Shaping a minibinder against an ESX-1 secretion-associated protein

The starting design was a helical minibinder of 72 residues, modelled against an ESX-1 secretion-associated protein from Mycobacteriaceae.

Target sequence: MPEPLEVDFTGLFMSADHLDMYEAEHTRAHQAANADIEAASSGWVGSPGEAIKGTLSHLQAVASHISNELSHHRDSFRHIGTKCDTIDQDAAAEIIGIRQNL

Starting binder: MSSEAKKIVKAFIKVAKRLANALGIDSDELDELFEALEETDDEEEAVEIAESIIDLLYEEFTEMIREIIFNN

Predicted starting complex, target first:
């Protein structure tokens, strides 16, 4: 089935909005996680559980990486959506039939 | 396992569940790992389970991203 030449600009922006929602929830969870870690860490904890402390640090690093990935994908979708919207407007101003010069 | 290590495990579970919920990640495999981590009394086993949770969270996160990208 030929997918239409029409680009679903609304779908691209909706995907960016979904990622923006996840990023906002993740940022909120990340801030709460840091507070929980601070509360669980009394500063008096010796070395017991040193290996398990490593896993908590690893989780924090992964959470930070996820936040960066969400921001990156959100920005990519908004950038693509912006370019597609501009192309659609330019096509209306051109002779019909030049839809793939970009 | 020491009481300090158990506090760290509790913090890990709380943080990991918070992150999973924020990302909308929910799977039976993840739930089983959380249960196993809550029940273990062996620090070495706890580390292995915790690392498995981290790996699974990231795998499910990447799958979520693929679904968003390809299922608009």

The binder lay along the target's helices using its first and third helices. On helix 1, I8, F12, V15 and L19 covered a hydrophobic stretch that included target I37, I52, L56 and L59, while K14 and R18 formed salt bridges with target D36. Helix 3 ran from V47, beside target A51, to I69, against target H73 and F77.

All structures and effects on binding described here were computed, not measured. Each step made one or two mutations in the template, meaning the best binder up to that point, and was judged against it.

1. V47I left predicted affinity about the same. On binder helix 3, isoleucine rested against target A51, I52 and T55, just as valine had. The extra carbon found no new partner, which may explain why this conservative exchange mattered so little. The template kept valine.

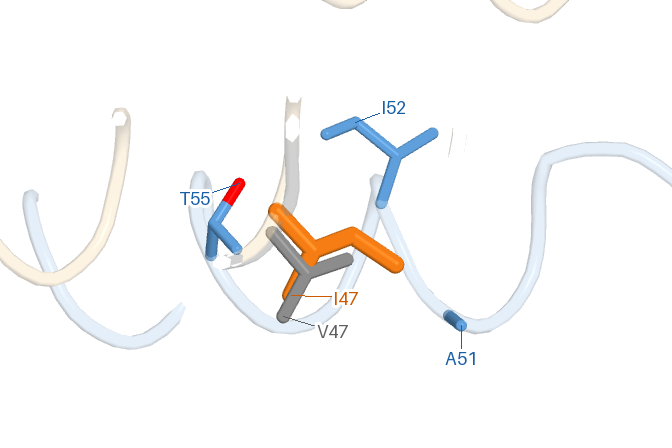
V47I beside target A51, I52 and T55, with the old side chain in gray, the new one in orange and target residues in blue. Dashes in these pictures mark polar contacts in a single prediction; some don't hold up in repeat predictions, and the text doesn't count them.

2. I68F brought neither a predicted gain nor a loss. Near the end of helix 3, isoleucine had touched target S15, L19 and Y22, whereas phenylalanine met target S76 and F77. The binder also shifted, reaching target E94, I98 and L102 while losing the salt bridge from its K14 to target D36. New contacts may have offset the lost ones, and the mutation was not kept.

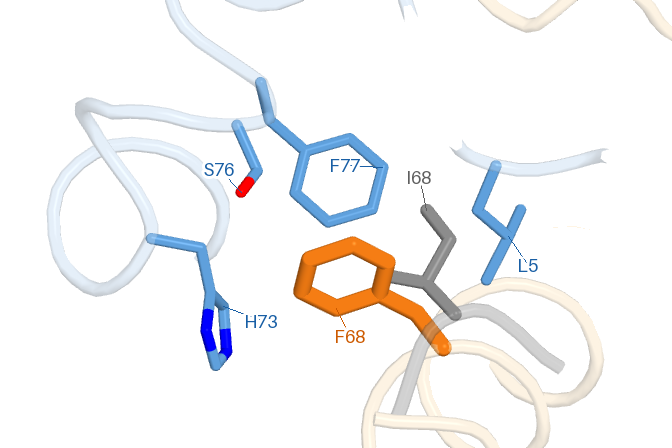
I68F with target L5, H73, S76 and F77, the old binder superimposed on the new pose.

3. S2A and M64V together had no appreciable effect on predicted binding. Binder position 2, in a loop, only grazed target P48 as either serine or alanine. On helix 3, the shorter valine preserved methionine's contact with target Y22. The template stayed as it was.

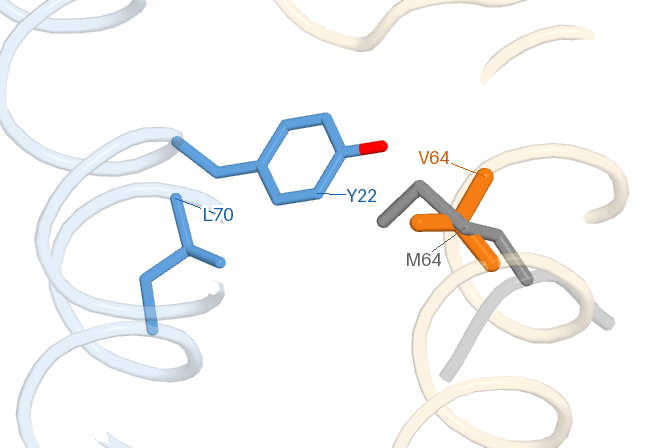
M64V near target Y22 and L70.

4. With R18F and M64E, predicted affinity fell. In the template, R18 on helix 1 had lain against target A32 and paired with D36, and M64 on helix 3 had touched target Y22. The variant could not be placed reliably, so its contacts were unknown. Removing a salt bridge and putting a charge at a nonpolar contact were both plausible costs, but their effects could not be separated. Both mutations were dropped.

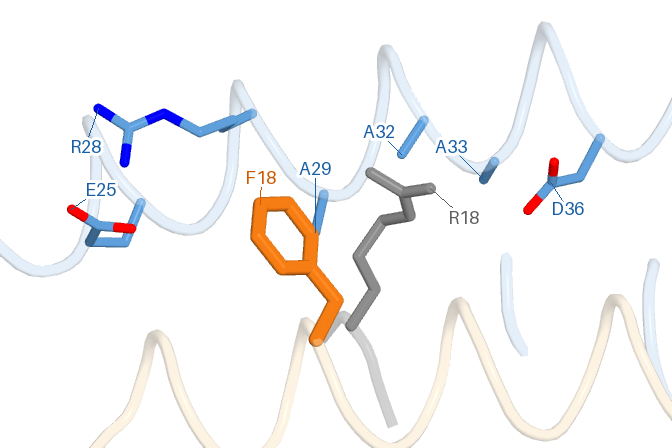
R18F among target E25, R28, A29, A32, A33 and D36.

5. A16F combined with A22Y gave a predicted loss. These helix 1 alanines had sat close to the target, A16 just brushing its L59 and A22 resting on its E25. No dependable binding arrangement emerged for the variant. One or both aromatic rings may have been too bulky for the space between the helices, and the template retained its alanines.

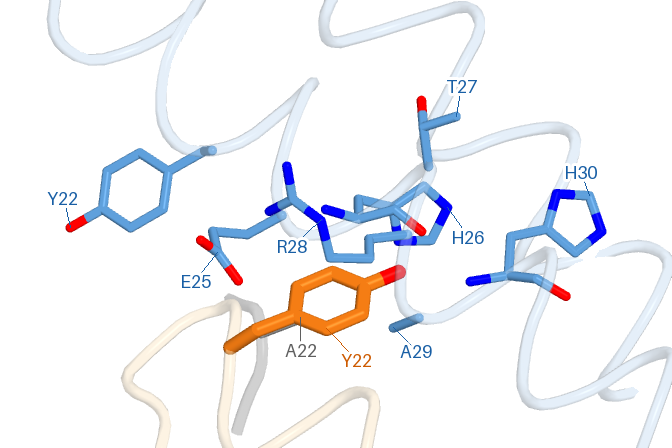
A22Y near target Y22, E25, H26 and A29, the variant superimposed on the earlier design's pose.

6. After V47Q and I54S, predicted affinity held roughly level. Both sites lay on helix 3. Glutamine kept target A51 and T55 but lost I52, and serine kept target H58 but lost L59 and V62. Hydrogen bonds from binder E51 to target H58 and from binder Y58 to target H65 also disappeared, while binder A16 gained target L59. The contacts did not explain why these losses were tolerated. Neither mutation was adopted.

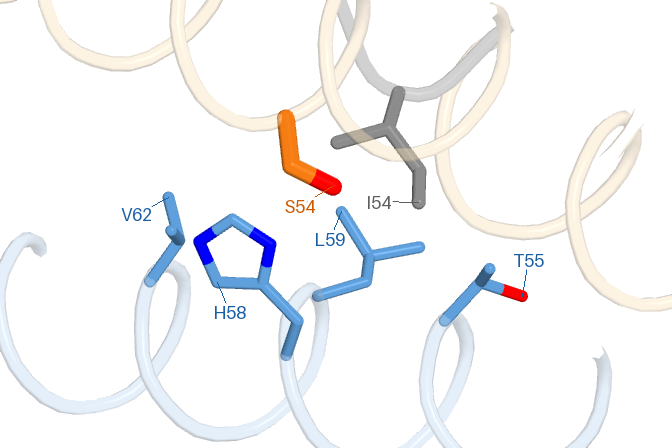
I54S facing target T55, H58, L59 and V62.

7. L19A made little difference to predicted binding. This helix 1 leucine had reached target A29, L59 and A63, while alanine made no lasting contact. The large hydrophobic side chain therefore seemed to contribute less than its position suggested, though it stayed in the template.

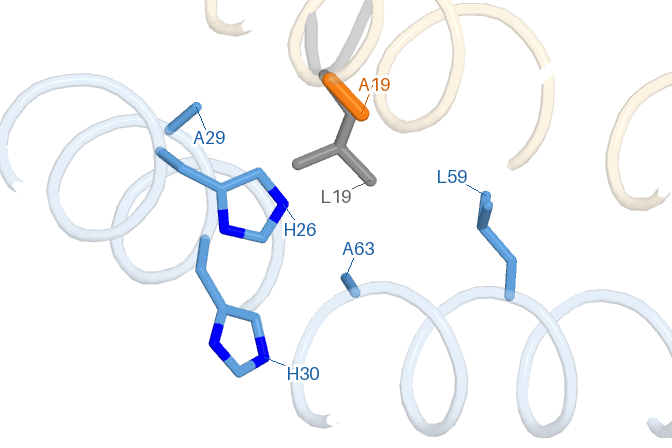
Binder L19A opposite target H26, A29, H30, L59 and A63.

8. E4T produced a predicted gain. Near the start of helix 1, glutamate had leaned on target W44; threonine kept that contact and added S47 in the adjoining target loop. A short, uncharged side chain may have fitted this corner more closely. The variant became the template.

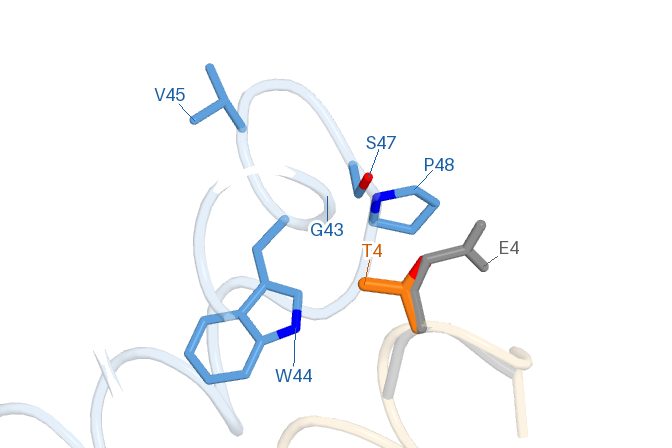
E4T beside target G43, W44, V45, S47 and P48.

9. K17R was essentially neutral for predicted affinity. Neither lysine nor arginine at this helix 1 position engaged the target consistently. The exchange preserved a positive charge outside the interface, and it was not carried forward.

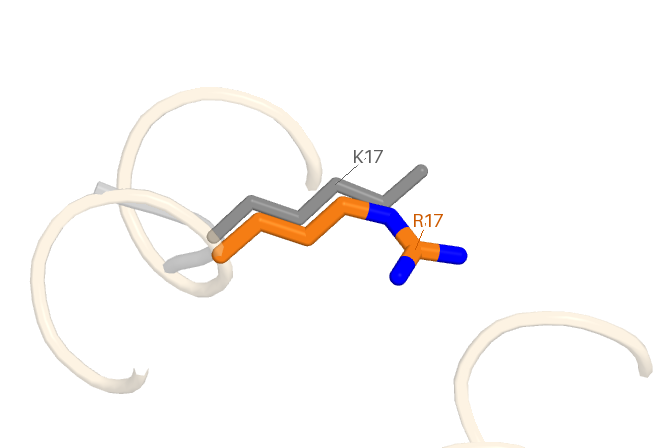
K17R, with no target residue near enough to be drawn.

10. Predicted affinity rose with F12L. Leucine occupied the same site on helix 1 as phenylalanine, against target T55, L56 and L59. Around it, binder I8 and E43 gained target G49, binder T4 moved from target S47 to P48, and binder V47 and A50 lost target T55. The smaller hydrophobic residue perhaps let the binder settle toward the target loop. F12L joined E4T in the template.

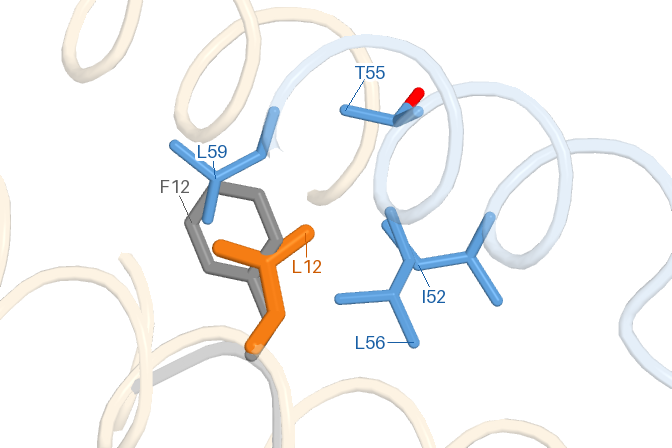
F12L against target I52, T55, L56 and L59.

11. I54T left predicted binding much as it was. Threonine, branched like isoleucine, maintained the contacts with target H58, L59 and V62. Binder A50 regained target T55, but binder E43 lost target G49 and its hydrogen bonds to the backbone of target A51 and I52. As in step 6, position 54 appeared to accept a small polar residue without benefit. Isoleucine was retained.

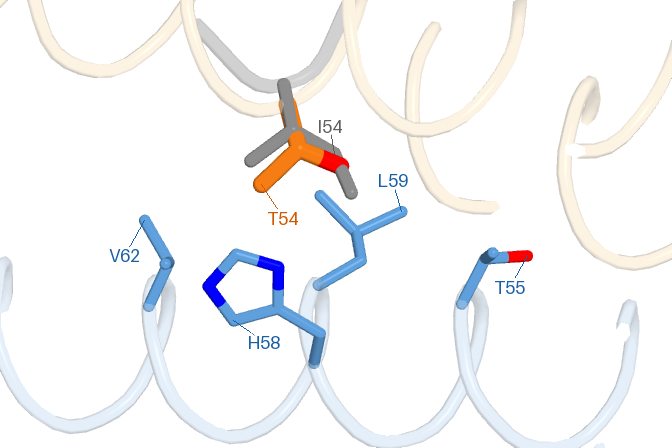
I54T next to target T55, H58, L59 and V62.

12. T4E, which restored the starting residue, lowered predicted affinity. Threonine had nestled against target W44 and P48, whereas glutamate only skimmed them. Binder I8 also lost target G49, and binder L19 lost target H30. The result agreed with step 8, and threonine stayed.

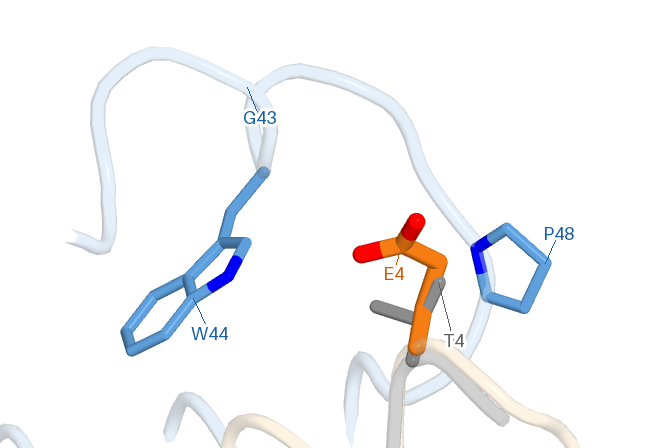
T4E near target G43, W44 and P48.

13. I8Y caused a large predicted loss. This helix 1 isoleucine had been surrounded by target W44, G49, I52, K53 and L56, and with tyrosine the binder's placement became uncertain. So enclosed a site probably had no room for a long, rigid ring bearing a hydroxyl group. The mutation was discarded.

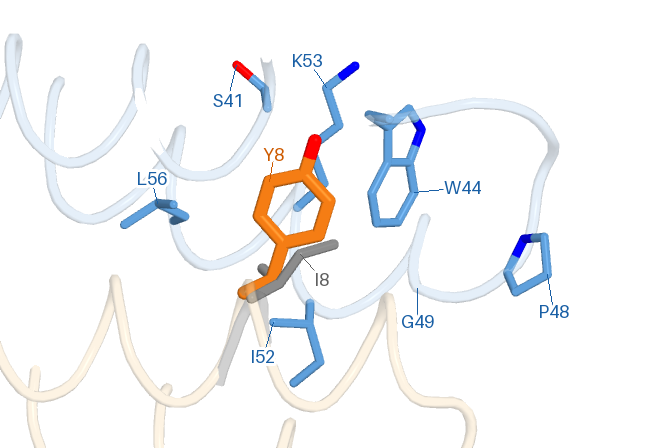
I8Y amid target W44, G49, I52, K53 and L56.

14. L19S raised predicted affinity. Binder L19 had touched target H26, A29, H30, L59 and A63. Serine traded that packing for a hydrogen bond to target H26, and binder A22 also came against this histidine. Since alanine had been neutral in step 7, albeit in an earlier template, the hydroxyl group seemed a likelier cause than small size alone. L19S was carried forward.

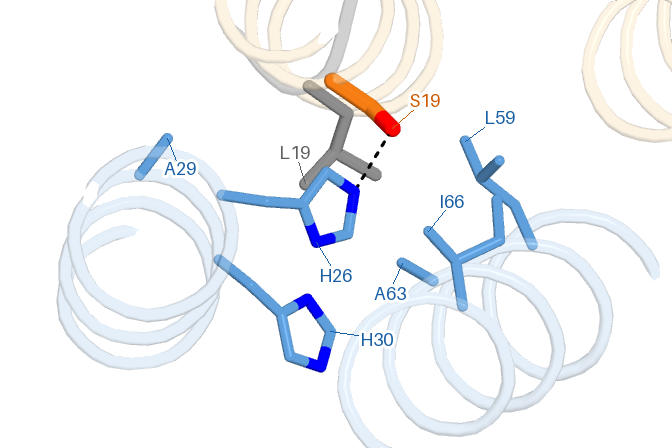
Binder L19S with target H26, A29, H30, L59, A63 and I66.

15. K7E and V15T, both on helix 1, together yielded a predicted gain. Lysine had scarcely reached target W44, but glutamate formed a hydrogen bond with it, a natural role for a carboxylate acceptor. Threonine kept valine's contacts with target A33 and L59 but lost I37, and binder R18 gained contact with target A32. Neither mutation was tried alone, so the credit belonged to the pair, and both entered the template.

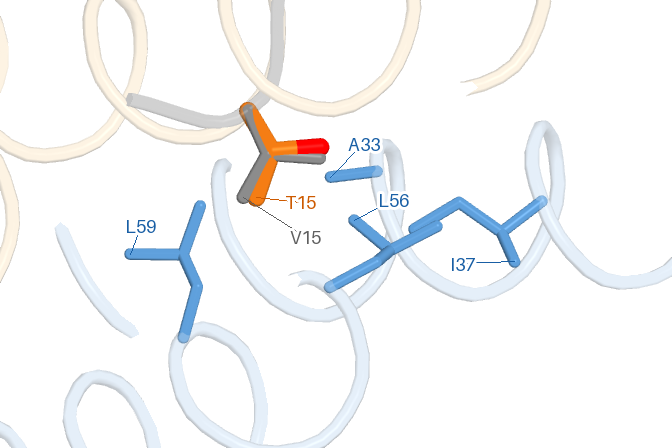
V15T facing target A33, I37, L56 and L59.

16. T15I led to a predicted loss. Isoleucine added target I37 to threonine's contacts with A33 and L59, yet binder A16 lost target L59 and binder R18 lost target A32. The larger side chain may have held its neighbours away from the target, a reminder that a local contact can come at a cost elsewhere. The template kept threonine.

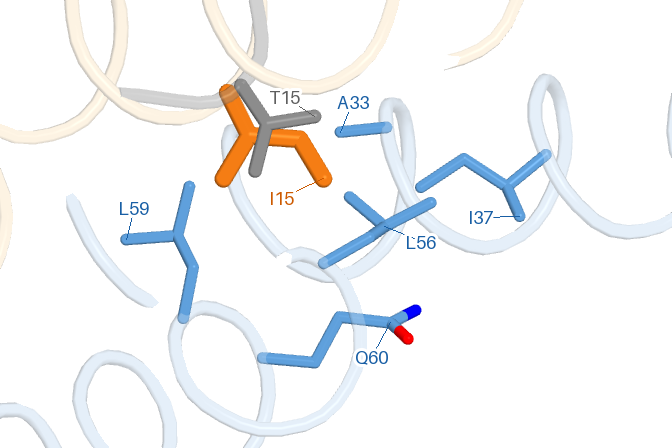
T15I among target A33, I37, L56, L59 and Q60.

17. T4E, repeated in the current template, left predicted affinity about unchanged. Threonine had rested on target W44 and S47, while glutamate made only glancing contact with target G43, W44 and P48. The difference from step 12 suggested that this position depended on its background. Binder E7, now bonded to target W44, might have made threonine less important, but that was not tested. The template was unaltered.

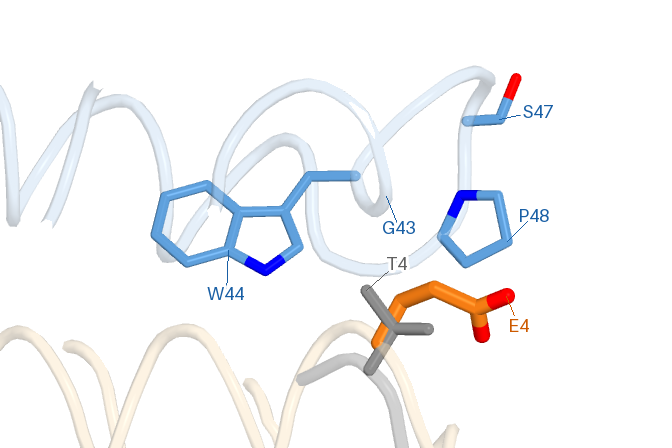
T4E alongside target G43, W44, S47 and P48.

18. R66A with I68T gave no clear change in predicted binding. On helix 3, position 66 had no persistent target contact as either residue. Threonine at 68 kept isoleucine's contacts with target S15 and L19 and added a backbone hydrogen bond to S15. That bond brought no evident advantage, and neither mutation was kept.

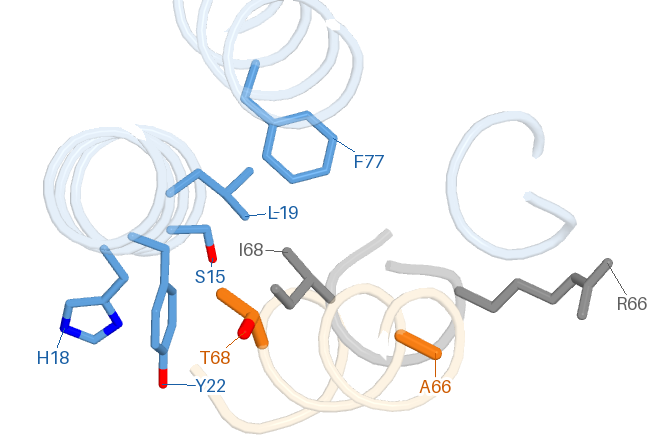
I68T and R66A, with target S15, H18, L19, Y22 and F77.

The best design overall came from step 15 and carried E4T, K7E, F12L, V15T and L19S, all on helix 1. It showed a large predicted gain over the starting binder, and its interface was modelled with confidence.

Final binder: MSSTAKEIVKALIKTAKRSANALGIDSDELDELFEALEETDDEEEAVEIAESIIDLLYEEFTEMIREIIFNN

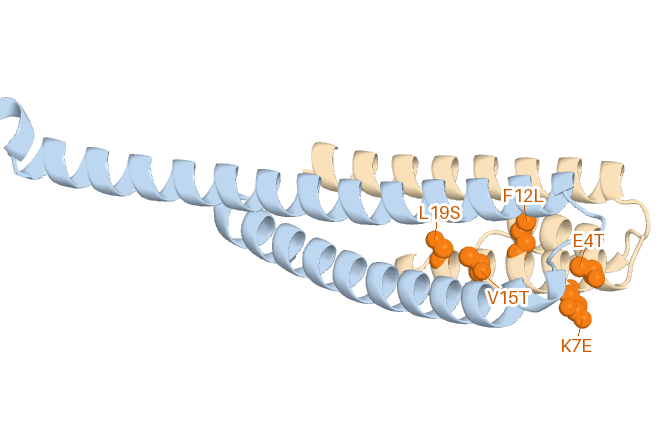
The whole final complex, with the target in pale blue, the binder in pale orange and side chains that differ from the start as orange spheres.

For this target, the predictions favored a binder helix 1 with modestly sized side chains. Its core was aliphatic: isoleucine at 8 in the site lined by target W44, I52 and L56, and leucine at 12 against target T55, L56 and L59. Around that core they favored serine at 19, bonded to target H26, and the pairing of glutamate at 7, bonded to target W44, with threonine at 15. Threonine at 4 matched or bettered glutamate, depending on the background. Positive residues at binder 14 and 18 supplied salt bridges to target D36.

Helix 3 provided the rest of the main interface, with E51 and Y58 bonding to target H58 and H65, and hydrophobic F61, I65 and I69 following the target from I66 to F77. Those binder positions were never varied, whereas 47, 54 and 68 tolerated substitution without a predicted gain. The predictions argued chiefly against added bulk on helix 1, above all tyrosine at 8, and also isoleucine at 15. They likewise disfavored aromatic residues at 16 and 22 together, and phenylalanine at 18 combined with glutamate at 64.